User: The target is an OmpR/PhoB-type domain-containing protein from Klebsiella: MLEEESVCHSEPTLYTIEGNIHFCPNENTLRNVIDGRTVTLLSTASECFKILIENQGRVISRDEMKELVWGKRGVIVSSNTFYQNMLNLRRGLKKVGAGKRLISTHYGKGVTIDNGLDITPIVTSVSNCSNL

The starting design is a 94-residue minibinder: SLSYKERAEILLEKAIRTKSSKDGDMIVYYASKAGASKSTIESYKDLLKKLTSDDLQGEIDFVEFIKEEVDDEREIKVINLFLEATREELKKRQ

Modelled complex:
């Protein structure tokens, strides 16, 4: 019984944001489950979002984000690339109804997700977010 | 405690000295809260002349990013002055 062959992944496959918005990191998608609006993010913008979620409440600097997303691939990027990804993310969130407040700018320090937001990770043995 | 104007001026002096856009977000933020003076905008233009075209584009994208958080019309007007100055400088290099 305890030795079943199935392997369970501990990584979240989905995040629920304020109940109504689903973020699927594996598919780079945002979906409003109330009205069905859906956006596909740049894959690197999706990675930025996952990092912000996993560090909710902590301010992530431009340099730290650039290293975590692009530096790990051996790619050096300008601040322009970082801000274009942040714009893609913020505009995607706005399009599905999350609005501009989800990602907060701490001027001179970086970006964060406010601690007051209800973000709940969902961990499943299946990576298909549409099976909710 | 320093006023928003004083904070913008301090950061702007540092940015000009180091030829860096790193504090551009704080400069625009404090200037928008203070109601930017003519001297602050002119000093910002001096900074822009020292930045690369990539830094100028990054500054535009950043200022657009923060403008979406702002609801106050007077602050937006100040932010747009900074955007106009940055776009104008980038245009000169084309």
């Amino acid at each position: 019984m305890l030795e079943e062959e199935s392997v369970c992944h501990s990584e979240p496959t989905l995040y629920t944001i304020e109940g109504n918005i689903h973020f699927c990191p594996n598919e780079n998608t945002l979906r409003n489950v109330i009205d069905g609006r859906t956006v596909t993010l740049l894959s690197t913008a999706s990675e930025c979002f996952k990092i912000l979620i996993e560090n909710q409440g902590r301010v992530i600097s431009r340099d730290e984000m650039k290293e975590l997303v692009w530096g790990k691939r051996g790619v050096i990027v300008s601040s322009n690339t970082f801000y274009q990804n942040m714009l893609n993310l913020r505009r995607g969130l706005k399009k599905v109804g999350a609005g501009k407040r989800l990602i907060s700018t701490h001027y001179g320090k970086g970006v964060t997700i406010d601690n007051g937001l209800d973000i709940t990770p969902i961990v499943t043995s299946v990576s298909n977010c549409s099976n909710l | 405690s320093l006023s928003y104007k004083e904070r913008a001026e301090i950061l702007l002096e540092k940015a000009i000295r180091t030829k860096s856009s790193k504090d551009g977000d704080m400069i625009v933020y404090y200037a928008s809260k203070a109601g930017a003076s003519k001297s602050t905008i002119e000093s910002y233009k001096d900074l822009l002349k020292k930045l690369t075209s990539d830094d100028l584009q990054g500054e535009i994208d950043f200022v657009e990013f923060i403008k979406e958080e702002v609801d106050d019309e007077r602050e937006i007007k100040v932010i747009n002055l900074f955007l106009e100055a940055t776009r104008e400088e980038l245009k000169k290099r084309q």

Where do they meet?

Expert: The binder's fourth helix lies across target Y83, M86 and L87. Around them, the target offers polar N80, Q84 and T105, aromatic Y107, and positively charged R90, R91, K94 and K100. All structures and binding effects here are computed, with no experimental test. Each step mutates the template, meaning the best binder so far.

User: The first step combines K to F at position 22 and E to K at position 69. K22 grazes target R62, while E69 salt-bridges target R90 and hydrogen-bonds to T105 and Y107. What happens?

Expert: The pair is predicted to impair binding, and no reliable pose emerges. Lysine may be repelled by target R90, though neither mutation is tested alone.

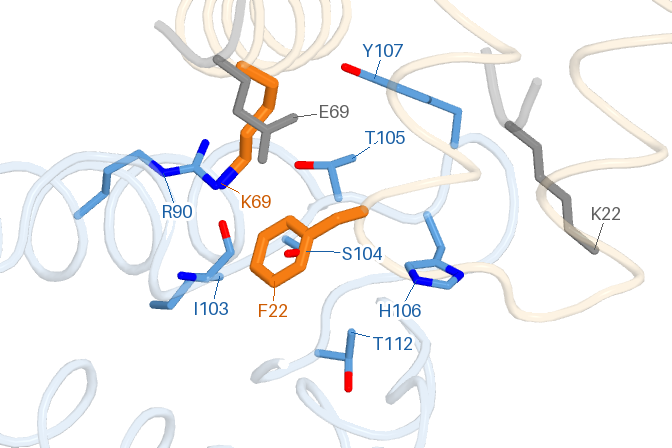
E to K at position 69 and K to F at position 22 are overlaid on the template's pose, with old side chains gray, new ones orange and target residues, including R90 and Y107, blue. Each close-up shows one of several predicted models, with close polar atoms joined by dashes; the description keeps to bonds found in a majority of the models.

User: What about V to I at position 70, a loop residue that brushes target K100?

Expert: Predicted binding is essentially unchanged, so the template stays. Isoleucine only skims target Y107, suggesting a peripheral position.

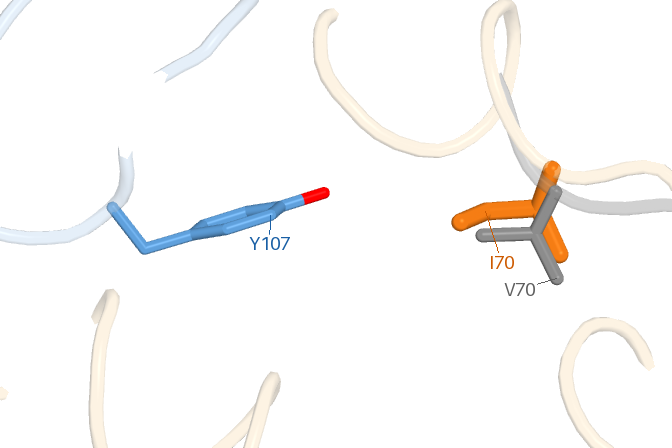
V to I at position 70 appears beside target Y107.

User: And Q to Y at position 57 with F to R at position 65? Q57 grazes target N80, and F65 rests against target M86, L87, R90 and V111.

Expert: Together they are predicted to impair binding. The binder's placement becomes uncertain, plausibly because arginine brings positive charge into a greasy patch beside target R90.

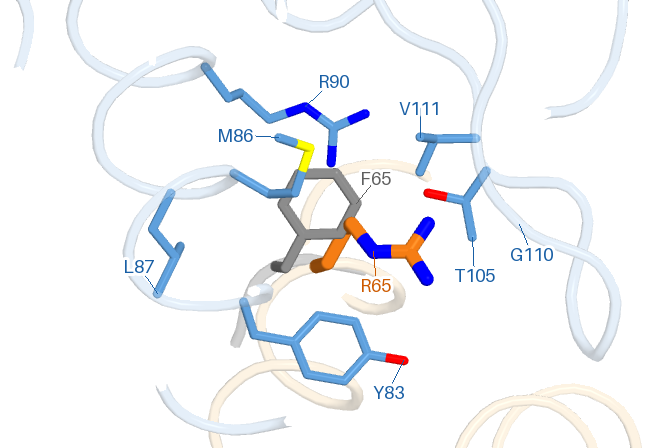
F to R at position 65 is overlaid on the template's pose near target M86, L87 and R90.

User: How does Y to F at position 29 fare? Y29 leans on target Y107.

Expert: Modeled binding holds level, and the template keeps tyrosine. Phenylalanine makes the same contact, so the hydroxyl seems dispensable.

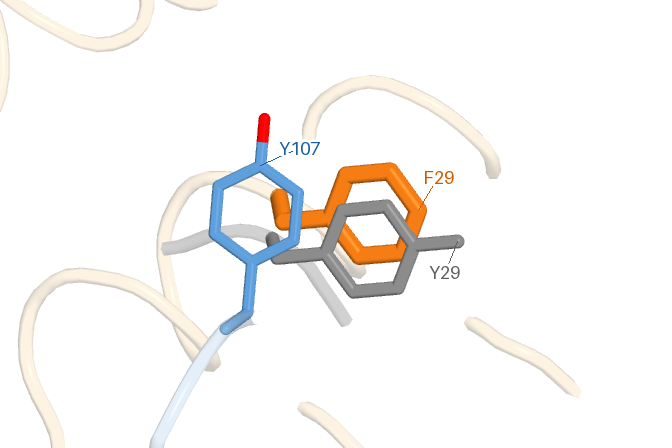
Y to F at position 29 is shown with target Y107.

User: What of D to S at position 61? In the fourth helix, D61 lies against target Y83 and L87.

Expert: This is predicted to improve binding and enters the template. Serine hydrogen-bonds to target N80 and Q84 while still touching Y83. A small, neutral hydroxyl probably suits these uncharged neighbors better than a carboxylate.

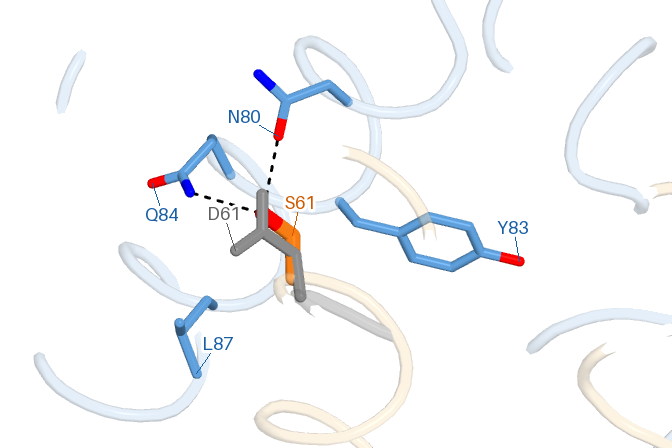
D to S at position 61 appears among target N80, Y83, Q84 and L87.

User: And D to E at position 71? This loop aspartate salt-bridges target K100 and R101.

Expert: Little change in binding is predicted, and the template stands. Glutamate bridges only to target K100, so the R101 pairing may matter little.

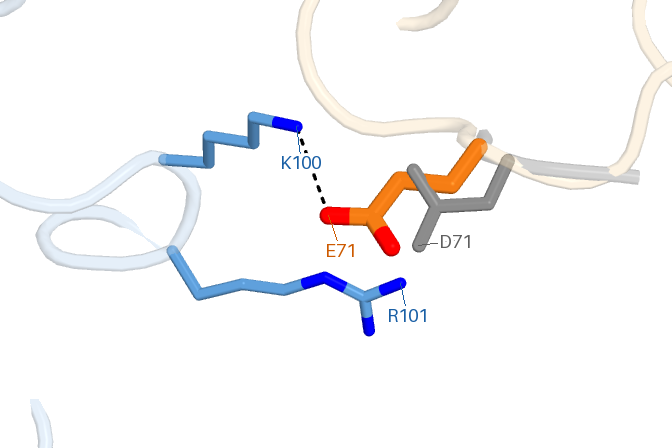
D to E at position 71 is shown with target K100 and R101.

User: Next come G to T at position 58 and S to F at position 61. G58 brushes target N80 and Y83, and S61 hydrogen-bonds to target N80 and Q84. What follows?

Expert: The prediction is impaired binding, without a dependable pose. Phenylalanine cannot make serine's hydrogen bonds, and either larger residue may crowd the interface.

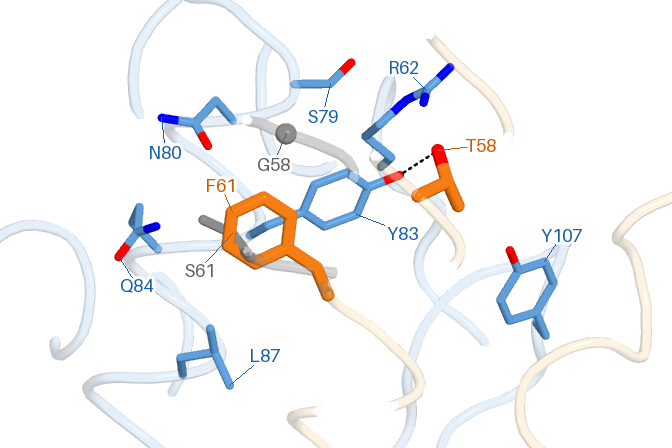
G to T at position 58 and S to F at position 61 appear near target N80, Y83 and Q84.

User: What about L to P at position 56 with F to Y at position 65? L56 has no lasting target contact, while F65 touches target M86, R90 and V111.

Expert: The pair is predicted to improve binding, and both join the template. Y65 touches target Y83 and adds hydrogen bonds to target R90 and T105, while the binder's second helix loses contacts. P56 stays off the target, making tyrosine the likelier contributor, though this step cannot separate them.

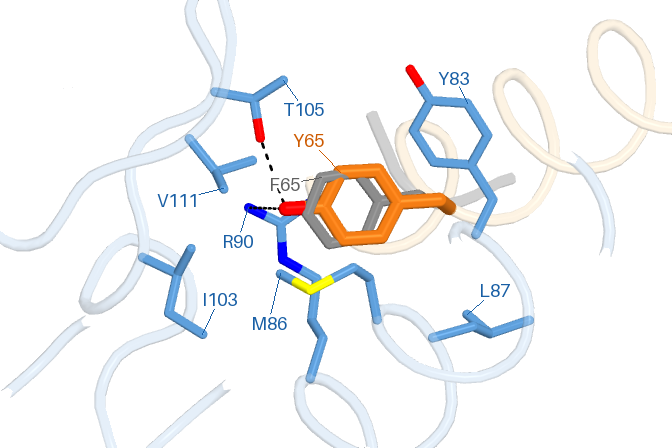
F to Y at position 65 appears among target Y83, M86, R90 and T105.

User: And A to V at position 85, in the fifth helix, with no regular target contact?

Expert: It is predicted to improve binding greatly and is carried forward. Valine also stays off the target. Binder E69 now rests against target K100, but the contacts do not explain so large a gain.

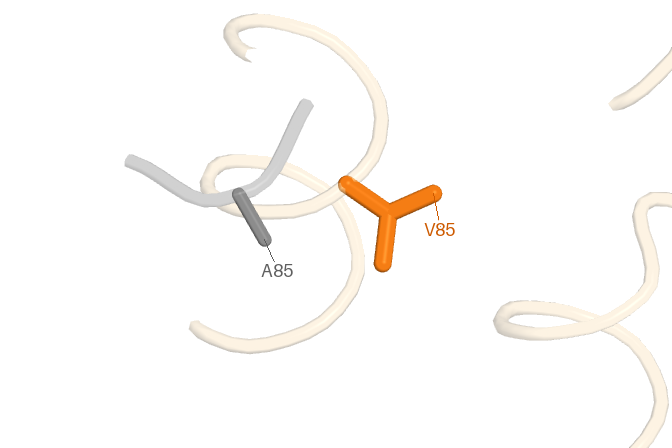
A to V at position 85 is shown with no target residue nearby.

User: How about Q to N at position 57 with I to D at position 66? Q57 touches target N80, and I66 lies against target T105 and Y107.

Expert: This step is predicted to impair binding severely, leaving no trustworthy pose. Burying a charge in place of isoleucine could be responsible, although asparagine may contribute.

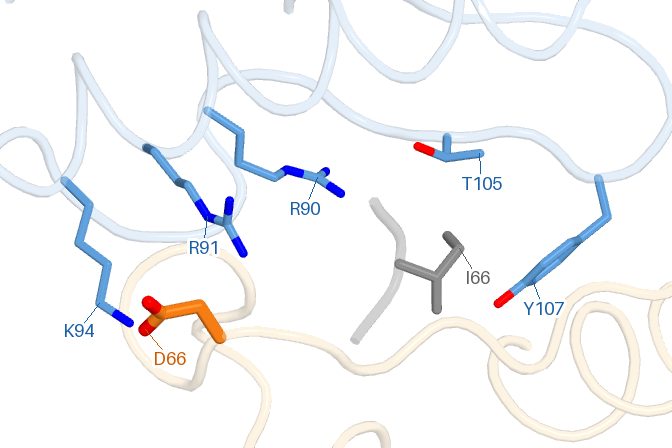
I to D at position 66 is overlaid on the template's pose near target R90, T105 and Y107.

User: What does E to M at position 69 do? E69 salt-bridges target R90 and hydrogen-bonds to the backbone of target R101.

Expert: It is predicted to impair binding sharply. Methionine touches target R90, K100 and R101 but makes neither polar link, and binder E68 loses its bridge to target K94. Packing alone apparently cannot replace the carboxylate.

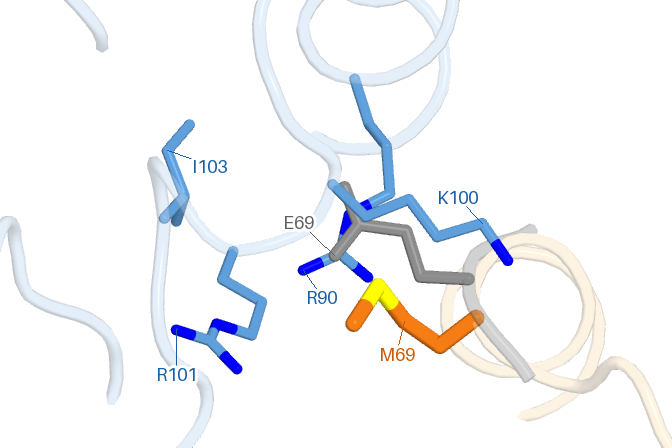
E to M at position 69 appears with target R90, K100 and R101.

User: And F to M at position 62? F62 nestles against target Y83, T105 and Y107.

Expert: Predicted binding is greatly impaired. Methionine retains only target Y83, suggesting that the broad ring is what spans this surface.

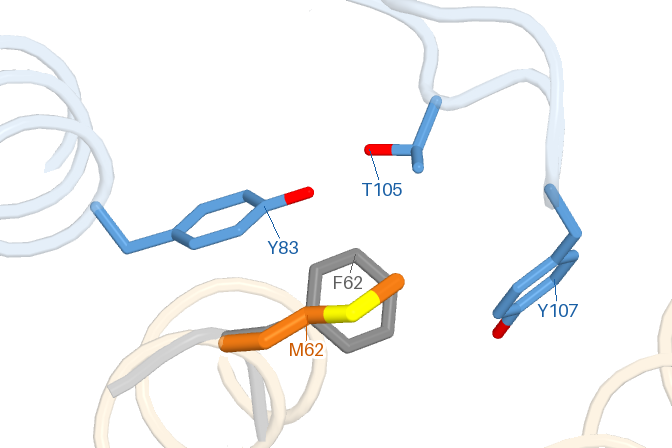
F to M at position 62 appears with target Y83, T105 and Y107.

User: What about Q to K at position 57 with Y to F at position 65? Q57 touches target N80, and Y65 covers the hydrophobic patch and hydrogen-bonds to target T105.

Expert: These are predicted to impair binding markedly. Lysine still touches target N80 and phenylalanine still covers the patch, but tyrosine's bond to T105 is gone. That again points to the hydroxyl, without ruling out an effect of lysine.

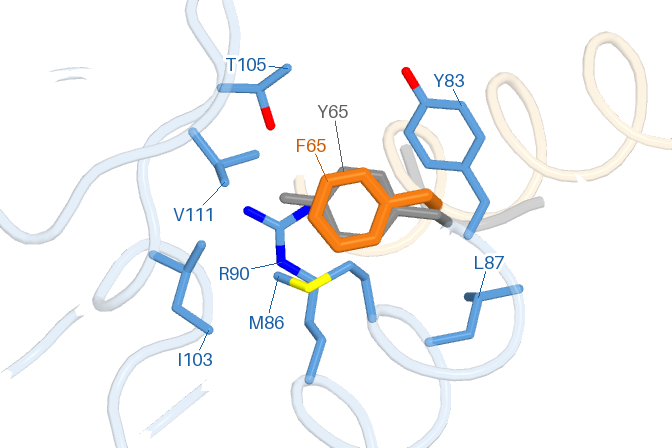
Y to F at position 65 appears among target M86, L87, R90 and T105.

User: And E to D at position 64 with E to I at position 69? E64 hydrogen-bonds to target Q84, and E69 pairs with target R90.

Expert: Strongly impaired binding is predicted, with the pose unresolved. Isoleucine cannot form a salt bridge, and the shorter aspartate may not reach target Q84.

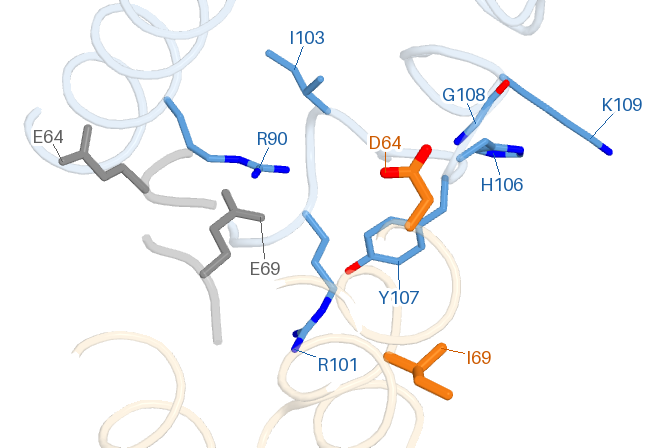
E to D at position 64 and E to I at position 69 are overlaid on the template's pose near target R90, R101 and Y107.

User: What comes of Y to E at position 65? Y65 contacts target Y83, M86, L87, R90 and T105.

Expert: The mutation is predicted to impair binding heavily, and no clear placement emerges. Despite target R90 nearby, this spot seems to need a ring more than a charge.

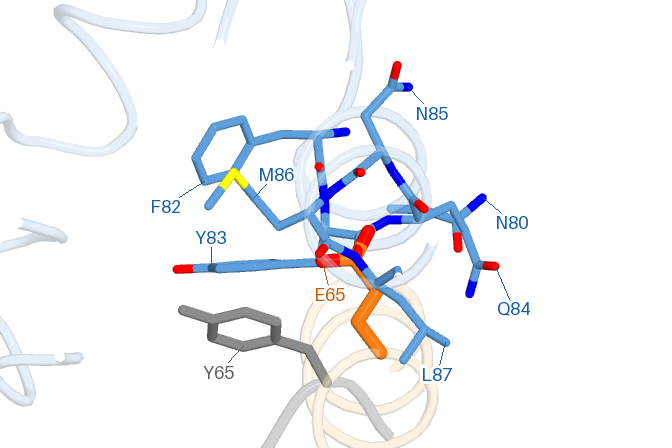
Y to E at position 65 is overlaid on the template's pose near target Y83, M86 and L87.

User: How about D to Y at position 46, where the third helix meets target Y107?

Expert: Expected binding stays about the same, as the tyrosine keeps that contact and apparently adds little. The template retains aspartate.

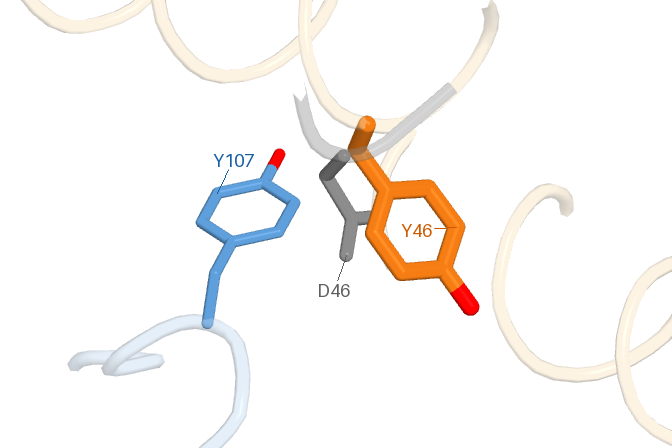
D to Y at position 46 appears beside target Y107.

User: And F to W at position 62 with E to Q at position 69? F62 spans target Y83, T105 and Y107, and E69 bridges to target R90.

Expert: The combination is predicted to impair binding greatly and yields no convincing pose. Tryptophan may be too bulky, and glutamine lacks the negative charge, so either could be responsible.

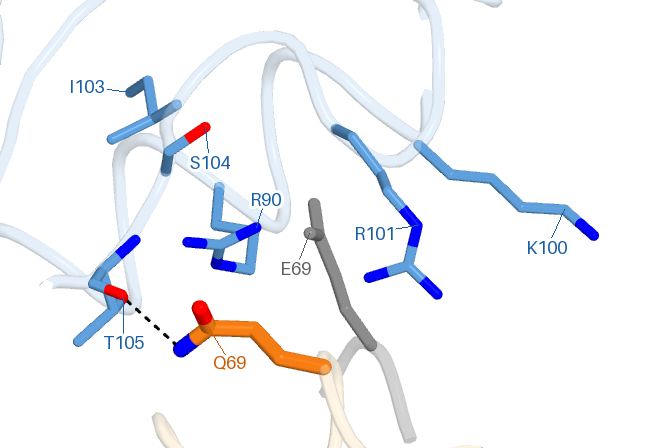
E to Q at position 69 is shown with target R90, K100 and R101.

User: What about E to D at position 42 with F to M at position 62? Both old residues touch target Y107, and F62 also meets target Y83 and T105.

Expert: Modeled binding is severely impaired. D42 keeps its contact, but M62 reaches only target Y83. Methionine probably accounts for the loss, given its similar effect alone.

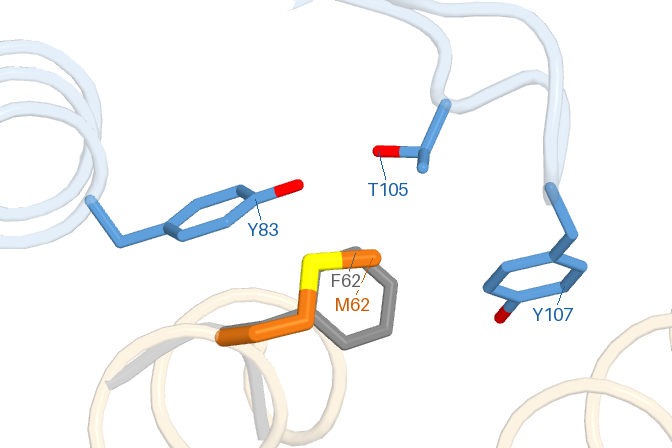
F to M at position 62 is shown beside target Y83, T105 and Y107.

User: Which design is best overall?

Expert: The best is this template: SLSYKERAEILLEKAIRTKSSKDGDMIVYYASKAGASKSTIESYKDLLKKLTSDDPQGEISFVEYIKEEVDDEREIKVINLFLEVTREELKKRQ

It carries L to P at position 56, D to S at position 61, F to Y at position 65 and A to V at position 85. Together they are predicted to improve binding greatly over the start, with a confidently modeled interface.

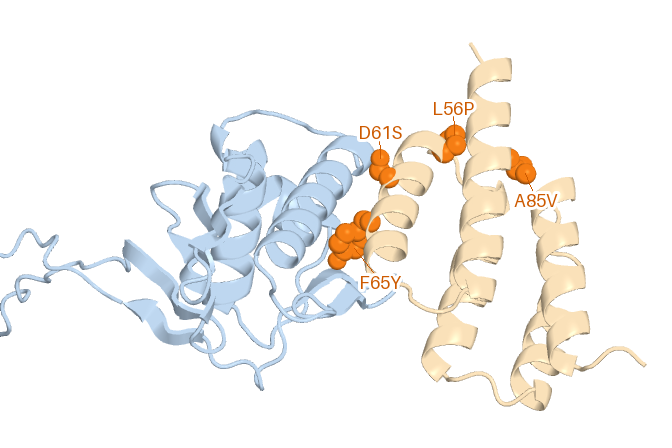
The final complex shows the target in pale blue, the binder in pale orange and the mutated side chains as orange spheres.

User: So what does this target want from a binder?

Expert: The predictions favor an interface carried by the binder's fourth helix. At its center, F62 spans target Y83, T105 and Y107, hydrophobic I66 sits alongside, and Y65 covers target M86 and L87 while hydrogen-bonding to T105. At one end, small, polar S61 suits target N80 and Q84. At the other, acidic E68 meets target R91 and K94, and E69 meets target R90. Away from the interface, valine is favored at binder position 85, for unclear reasons.

The predictions argue against removing the binder's negative charge at 69, putting methionine at 62 or replacing the ring at 65 with a charge. On evidence from paired mutations only, they also disfavor bulk at 58 and 61, aspartate at 66 and losing the hydroxyl at 65.